Tuning a minibinder against a plasmid maintenance system killer protein

A glutamate on a target helix sits in the middle of this site, its acidic side chain flanked by isoleucine, glutamine and phenylalanine. The target is a plasmid maintenance system killer protein from Chloroflexota, possibly a single domain of it, and the binder had 72 residues.

Target sequence: MDVAFRSRRLQQRYERSAEATRSWGPDVGRRYIQRVESLFGADRIQDLYQVRAFDLHPLTGDRAGQYAMRLTGQMRLILTIDGDRNVTVEEVTDYHA

Starting binder: VLESLPRRGEIYRVMRRAAESEDTDRAVAEIAAEIKKDPELEEHARRLIEAFGIDPDEPGSLRKLAAKLRAQ

Co-folded model of the target and the binder:
């Protein structure tokens, strides 16, 4: 897929594992890299919906138009999706019950 | 086939297909051989292996990566 990053820092955290670890710790940092690799590797967004571990779903309310992908029990990768082949990595955020 | 693979995401893609194949060992061996031909693919594979918490220098690291992908 075509992958864009909302900020240079999000791109650097993908490209440099030390930056991801410094930002979010080693566990979340590794998961972020894994998920972004899966975005680059997928042909279409539909392929990502089939991976149960990702729990990819649309968001509502103040985040309507955004999507969440699971990193850990508490942490999510926030995406915007345009068509079936364009995704933007928006942020990593805490997702509470 | 790994020849002319993009730098980003393609190792993940081919390894996931290998993890889902009937003969994972053979598929992983073919991927390992193609990675060795290209230092940039080797660096991308190393980073992906490390992202799954695997030591990329230990024997069978790509096999372990395939197992982790299969579990997703």
């Amino acid at each position: 897929m075509d992958v864009a990053f909302r900020s240079r820092r999000l791109q650097q955290r993908y490209e440099r594992s030390a930056e991801a670890t410094r930002s979010w710790g080693p566990d979340v940092g590794r998961r972020y890299i894994q998920r972004v690799e899966s975005l680059f590797g997928a042909d279409r967004i539909q392929d990502l919906y089939q991976v149960r571990a990702f729990d990819l779903h649309p968001l509502t309310g103040d985040r309507a138009g955004q999507y969440a992908m699971r990193l850990t029990g508490q942490m999510r990768l926030i995406l915007t999706i345009d068509g079936d082949r364009n995704v933007t990595v928006e942020e990593v955020t805490d997702y509470h019950a | 086939v790994l020849e002319s693979l993009p730098r980003r995401g393609e190792i993940y893609r081919v390894m996931r297909r290998a993890a889902e194949s009937e003969d994972t060992d053979r598929a992983v061996a073919e991927i390992a051989a193609e990675i060795k031909k290209d230092p940039e693919l080797e660096e991308h594979a190393r980073r992906l292996i490390e992202a799954f918490g695997i030591d990329p220098d230990e024997p069978g690291s790509l096999r372990k990566l395939a197992a982790k992908l299969r579990a997703q």

That glutamate is target E37. At the start, binder G9 made a backbone hydrogen bond with it, while binder Y12 and L48 lay against it. Binder A51 and F52 met target Q34, and binder R8 and R13 paired with acidic residues nearby.

All structures and outcomes here were computed, with each verdict resting on a modelled interface and none on an experiment. A script chose the changes, always made in the binder, and each variant was built from and compared with the running best.

1. The first variant combined R13K and L69I. Binder R13, in helix 1, lay against target G41 and formed a salt bridge with D43; L69, in helix 4, had no lasting contact. The variant gained predicted affinity and became the running best. Lysine kept the positive charge and the same partners, and I69 stayed clear of the target, so the contacts did not explain the gain.

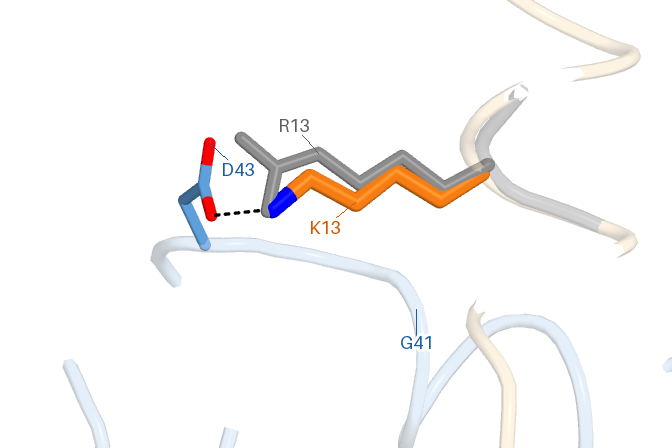
R13K beside target G41 and D43, with the old side chain gray, the new one orange and target residues blue. Here and below, any dashes link polar atoms that lie close in one sampled model; the description keeps to bonds found in a majority of the models.

2. Next came Y12F, L48F and A51K. Binder Y12 rested on target E37 and S38, L48 on E37, and A51 on I33, with a backbone hydrogen bond to Q34. The prediction was a large loss of affinity, and the binder could not be placed reliably. Two larger side chains may have crowded helix 3 against the target, though the lost tyrosine hydroxyl could also have mattered.

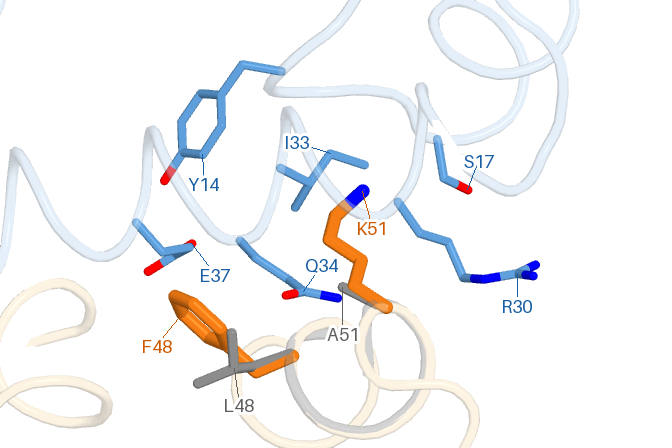
A51K and L48F, overlaid on the earlier pose, near target I33, Q34 and E37.

3. This variant carried R8P, R47Y and G53P. Binder R8 formed a salt bridge with target E15 and touched F40. R47, in helix 3, lay against target Y14, hydrogen-bonded to its backbone and paired with E37, while G53 grazed R30. According to the prediction, the variant bound far worse than the running best, with no dependable arrangement. Prolines restrict the backbone and may have distorted their loops, but no change was isolated.

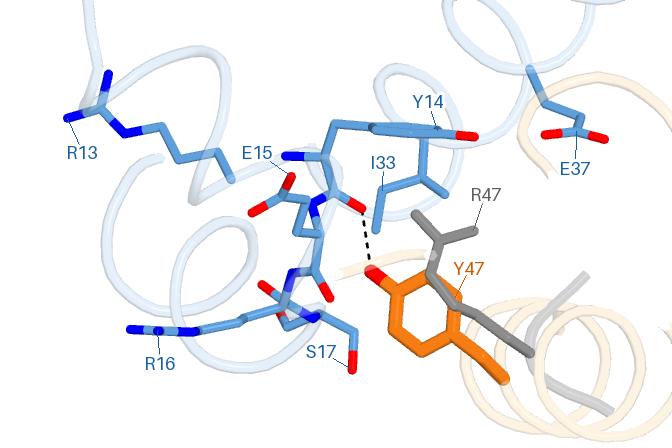
R47Y near target Y14, E15, R16, S17 and E37.

4. R8Q, R47K and E50G altered the same two arginines, partners of target E15 and E37, plus a helix 3 glutamate that brushed target R30. Modelled recognition of the target was poorer. Q8 lay against target Y14 and F40, K47 kept the bond to the Y14 backbone and touched I33, and binder Q72 reached F54. Both salt bridges were gone, however, and glycine may have loosened the helix.

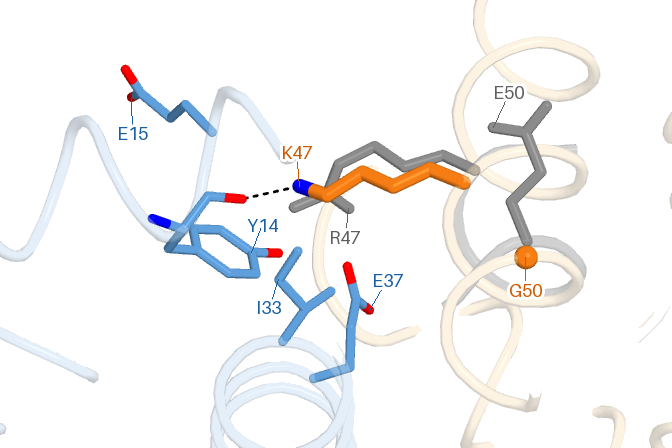
R47K and E50G with target Y14, E15, I33 and E37.

5. V1S, E42Q and Q72E followed. Of the old residues, only the terminal Q72 held the target, resting on A53 with a hydrogen bond between their backbones. Carrying these changes, the binder formed a stronger predicted interaction and became the running best. E72 kept those contacts and added a salt bridge with target R35, while binder R16 met target V51. The charge pair may have helped in this setting, but its share was not separable.

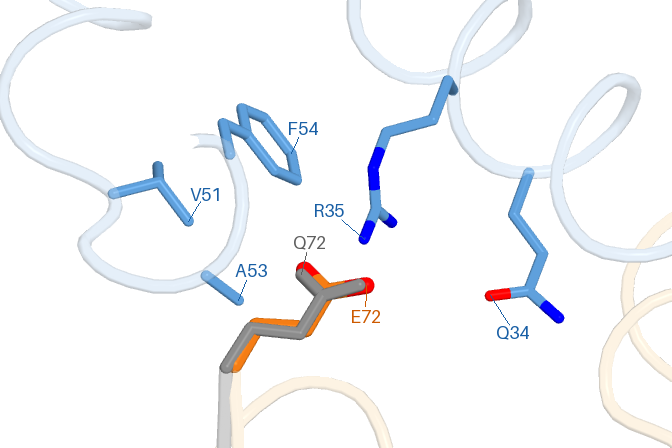
Q72E near target R35, V51, A53 and F54.

6. G9A, Y12I and A51S were tried together. Binder G9 and A51 made backbone hydrogen bonds with target E37 and Q34, and Y12 covered E37 and S38. Predicted affinity went sharply down, and no trustworthy complex emerged. Glycine permits a close backbone approach that even a methyl group can obstruct, and isoleucine lacks tyrosine's flat ring; either might have contributed.

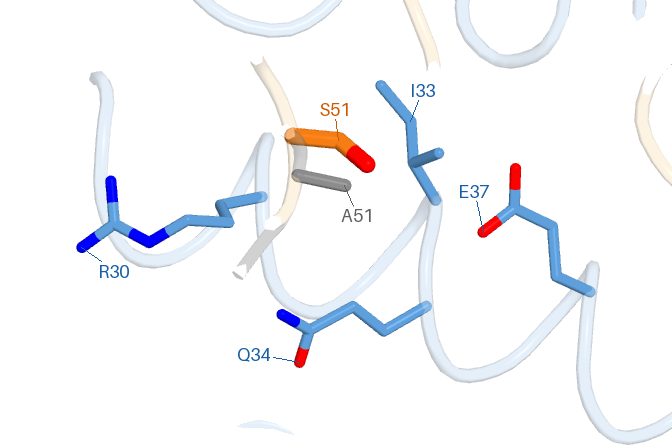
A51S among target R30, I33, Q34 and E37.

7. The changes here were E3D, R8P and K13R. Binder E3 had no regular partner, R8 now touched only target F40, and K13 met G41 and D43. The variant lost predicted affinity. P8 and R13 preserved those contacts, and binder H44 gained a hydrogen bond to target E37, but R47 lost its bond to the Y14 backbone. That loss, or the return to arginine at 13, may have been responsible.

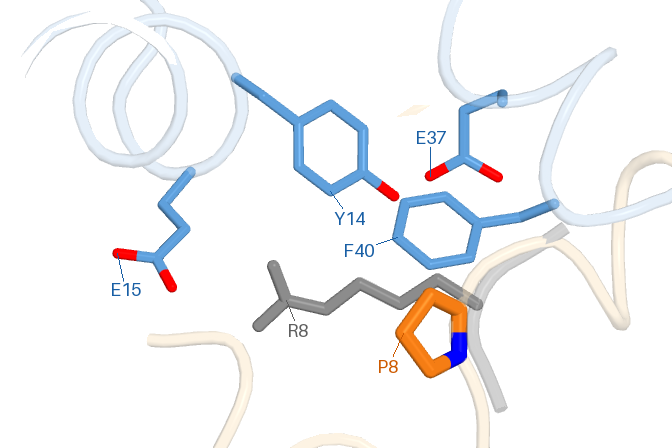
R8P near target Y14, E15, E37 and F40.

8. G9A returned, with R47H and F52E. Binder G9 was hydrogen-bonded to target E37 and R47 to the Y14 backbone, while F52 leaned on Q34. The result was a steep predicted loss, with the binder's position unresolved. Histidine has less reach than arginine, and glutamate replaced a hydrophobic ring with a charge near an acidic patch, both plausible costs alongside losing the glycine.

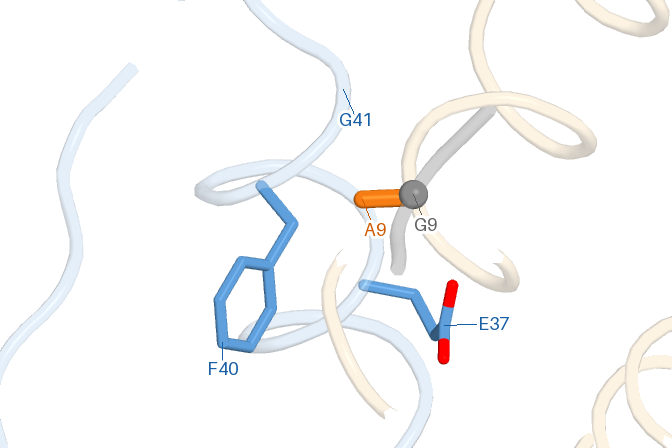
G9A, overlaid on the earlier pose, beside target E37, F40 and G41.

9. Y12P and K13R changed neighbors in helix 1, the first lying on target E37 and S38, the second on G41 and D43. The model had this variant binding far worse than the running best and could not settle its placement. Proline was the likelier cause, since it removes the ring and disrupts helical hydrogen bonding, whereas arginine at 13 had appeared in well-defined complexes.

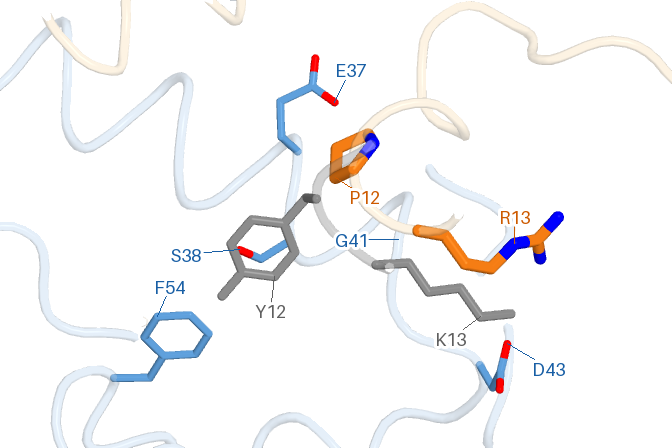
K13R and Y12P near target E37, S38, G41 and D43.

10. Y12N was paired with E72M. Binder Y12 covered target E37 and S38, and E72 engaged R35 and A53. Predicted recognition was much poorer, and the docking was uncertain. Methionine could not form the salt bridge, but earlier designs had docked without it, which pointed more toward asparagine's small, polar side chain failing to replace the ring.

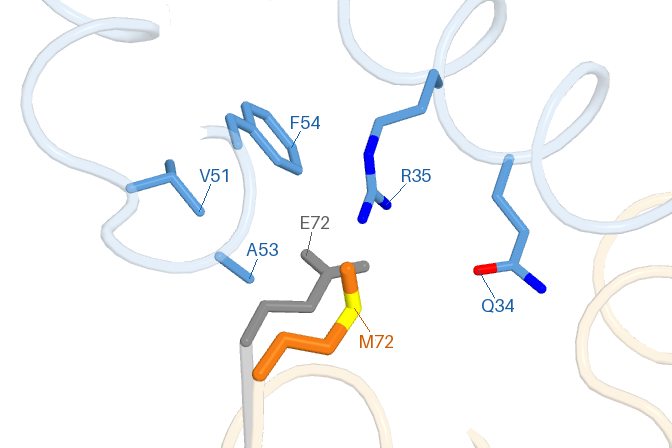
E72M, overlaid on the earlier pose, near target R35, A53 and F54.

11. R47D, L48I and F52Y all fell in helix 3, where the old residues met the target's Y14 backbone, E37 and Q34, respectively. The computed interaction was much weaker than that of the running best, with no credible arrangement. Aspartate may have been repelled by target E15 and E37, although isoleucine's branching or tyrosine's added hydroxyl could also have disturbed the fit.

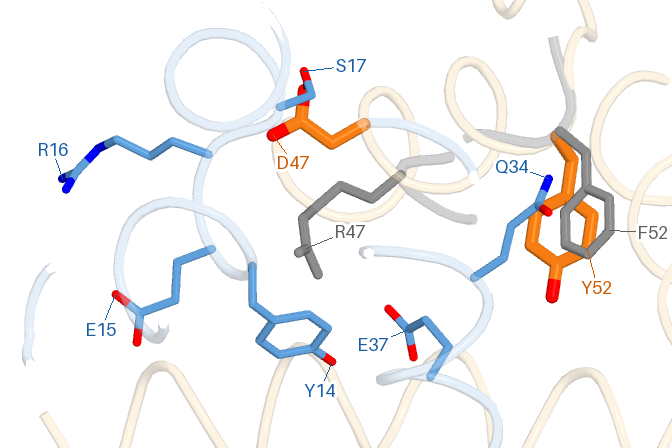
R47D and F52Y near target Y14, E15, Q34 and E37.

12. This variant combined R8L, R47Y and G53D. Binder R8 touched target F40, R47 bonded to the Y14 backbone, and G53 skimmed R30. Predicted affinity dropped far, and the binder found no reliable position. As in variant 3, residues 8 and 53 changed alongside 47, so the cause stayed open. The loop after helix 3 may have needed glycine's flexibility.

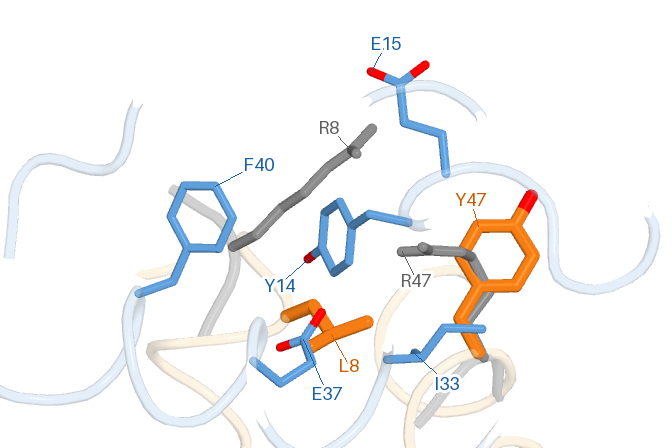
R8L and R47Y, overlaid on the earlier pose, near target Y14, E37 and F40.

13. A51Y and F52W enlarged two adjacent residues that sat against target Q34, with A51 also touching I33. The variant lost much of its predicted affinity and could not be docked with confidence. Alanine lets two helices approach closely, so the extra aromatic bulk probably held them apart.

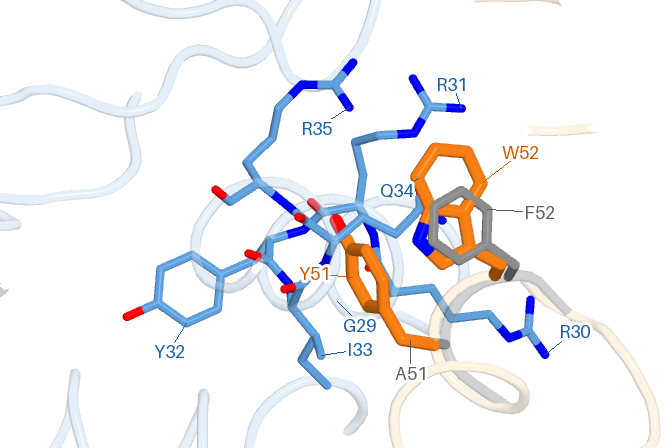
A51Y and F52W, overlaid on the earlier pose, along target R30, I33 and Q34.

14. R7W, R47Y and E72Q came next. Binder R7 had no persistent contact, R47 bonded to the target's Y14 backbone, and E72 engaged R35 and A53. Affinity was predicted to rise, making this the running best. Y47 hydrogen-bonded to the backbone of target Y14, E15, R16 and S17, and lay against E15 through S17 and I33. Q72 gave up the salt bridge, kept its backbone bond to A53 and rested on F54. W7 stayed off the target, and binder R16 lost its hold on V51. Tyrosine's ring and hydroxyl seemed the likeliest source of the gain, suggesting that its companions had spoiled variants 3 and 12.

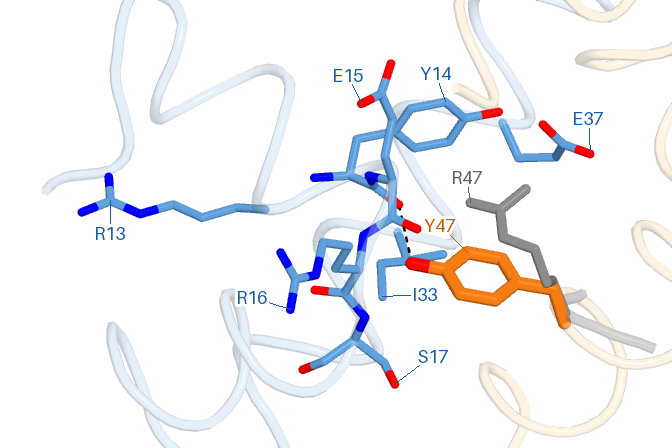
R47Y beside target Y14, E15, R16, S17 and I33.

15. L2K, E50R and A51L were made together. Binder L2 brushed target Y14 and E15, E50 brushed R30, and A51 met I33 and Q34. Modelled recognition was far poorer, and the binder shifted. L51 kept alanine's contacts and added target R30, but Y47 lost its bonds to the Y14 and E15 backbone. R50 made no lasting contact, and K2 touched target A4 close to the like-charged R6. Leucine's bulk may have levered helix 3 out of place.

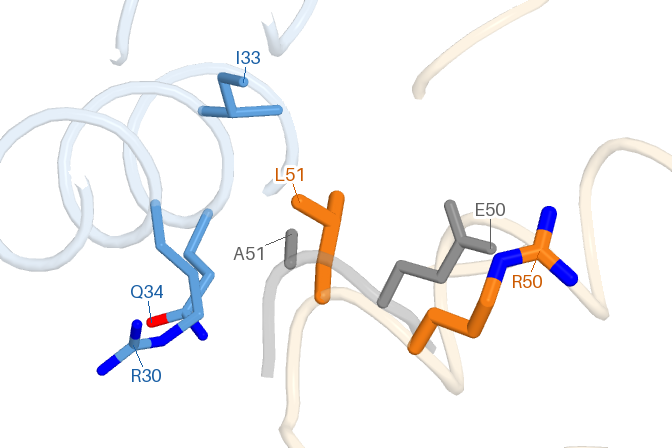
A51L and E50R near target R30, I33 and Q34.

16. This variant carried R8P, H44R and Q72E. Binder R8 touched target F40, H44 had no regular partner, and Q72 met A53 and F54. Its predicted interaction was far weaker than that of the running best, with no settled placement. P8 and E72 had each appeared in docked designs, so H44R or the combination was suspect; the contacts could not decide.

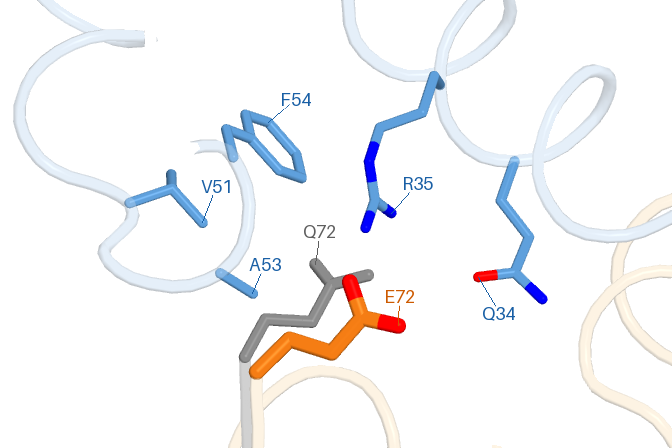
Q72E, overlaid on the earlier pose, near target R35, A53 and F54.

17. L2F, E3I and R8K altered the opening loop. Binder L2 grazed target Y14 and E15, E3 sat near the like-charged E15, and R8 touched F40. Predicted affinity fell steeply. F2 now lay on target A4, R6 and T88, while I3 made a backbone bond with target F5 and touched target R8 and Q11. K8 moved from F40 to Y14. The hydrophobic residues may have drawn the loop toward another surface at the expense of the original fit.

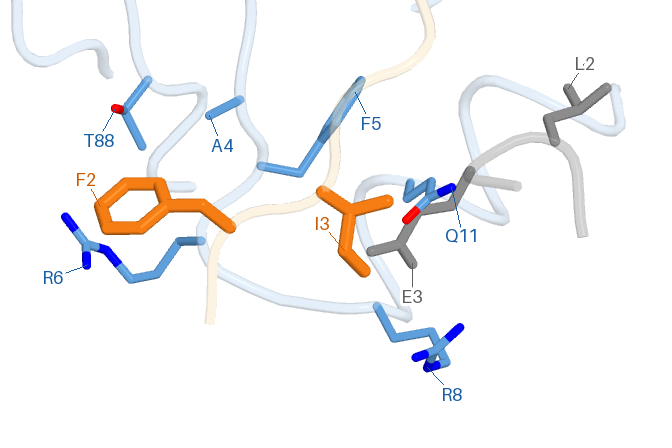
E3I and L2F, with the old binder overlaid on the new pose, near target A4, F5, R6 and T88.

18. R16I, Y47R and A51V were combined. Binder R16 lightly touched target V51, Y47 engaged Y14 through S17 and I33, and A51 met I33 and Q34. The variant suffered a large loss of predicted affinity, and its placement was unreliable. Removing tyrosine's network probably cost something, but arginine had docked before, so branched valine at 51 or the R16I change may have added to the damage.

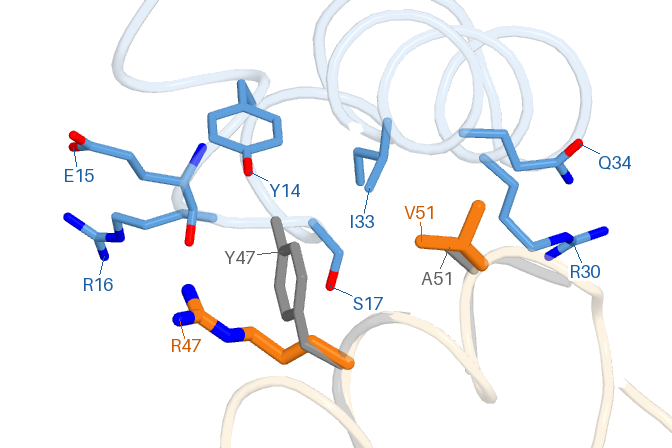
Y47R and A51V, overlaid on the earlier pose, near target Y14 through S17, I33 and Q34.

The best design overall was variant 14, with a confidently modelled interface and far better predicted binding than the start. It carried V1S, R7W, R13K, E42Q, R47Y and L69I, with residue 72 back at glutamine.

Final binder: SLESLPWRGEIYKVMRRAAESEDTDRAVAEIAAEIKKDPELQEHARYLIEAFGIDPDEPGSLRKLAAKIRAQ

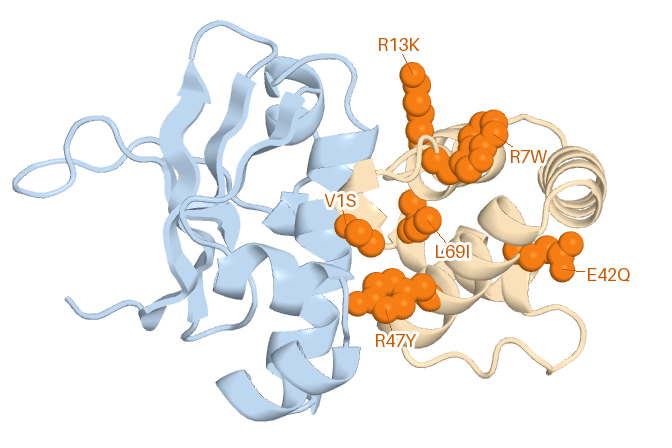
The final complex, with the target pale blue, the binder pale orange and side chains that differ from the start as orange spheres.

The predictions favor a binder that fits closely around target I33, Q34 and E37: glycine at 9 for the backbone bond, tyrosine at 12 across E37 and S38, leucine at 48, a small alanine at 51 and phenylalanine at 52. They also favor tyrosine at 47 against the target's Y14 to S17 backbone, lysine at 13 facing D43, and arginine at 8 on F40. Residue 72 offered a backbone bond to target A53 as either glutamine or glutamate.

The predictions disfavor extra bulk at 51 and 52, proline in helix 1, acidic residues at 47 or 52, replacing G9, Y12 or G53, and making the opening loop more hydrophobic. Because every variant bundled several changes, these preferences remain inferences about individual positions.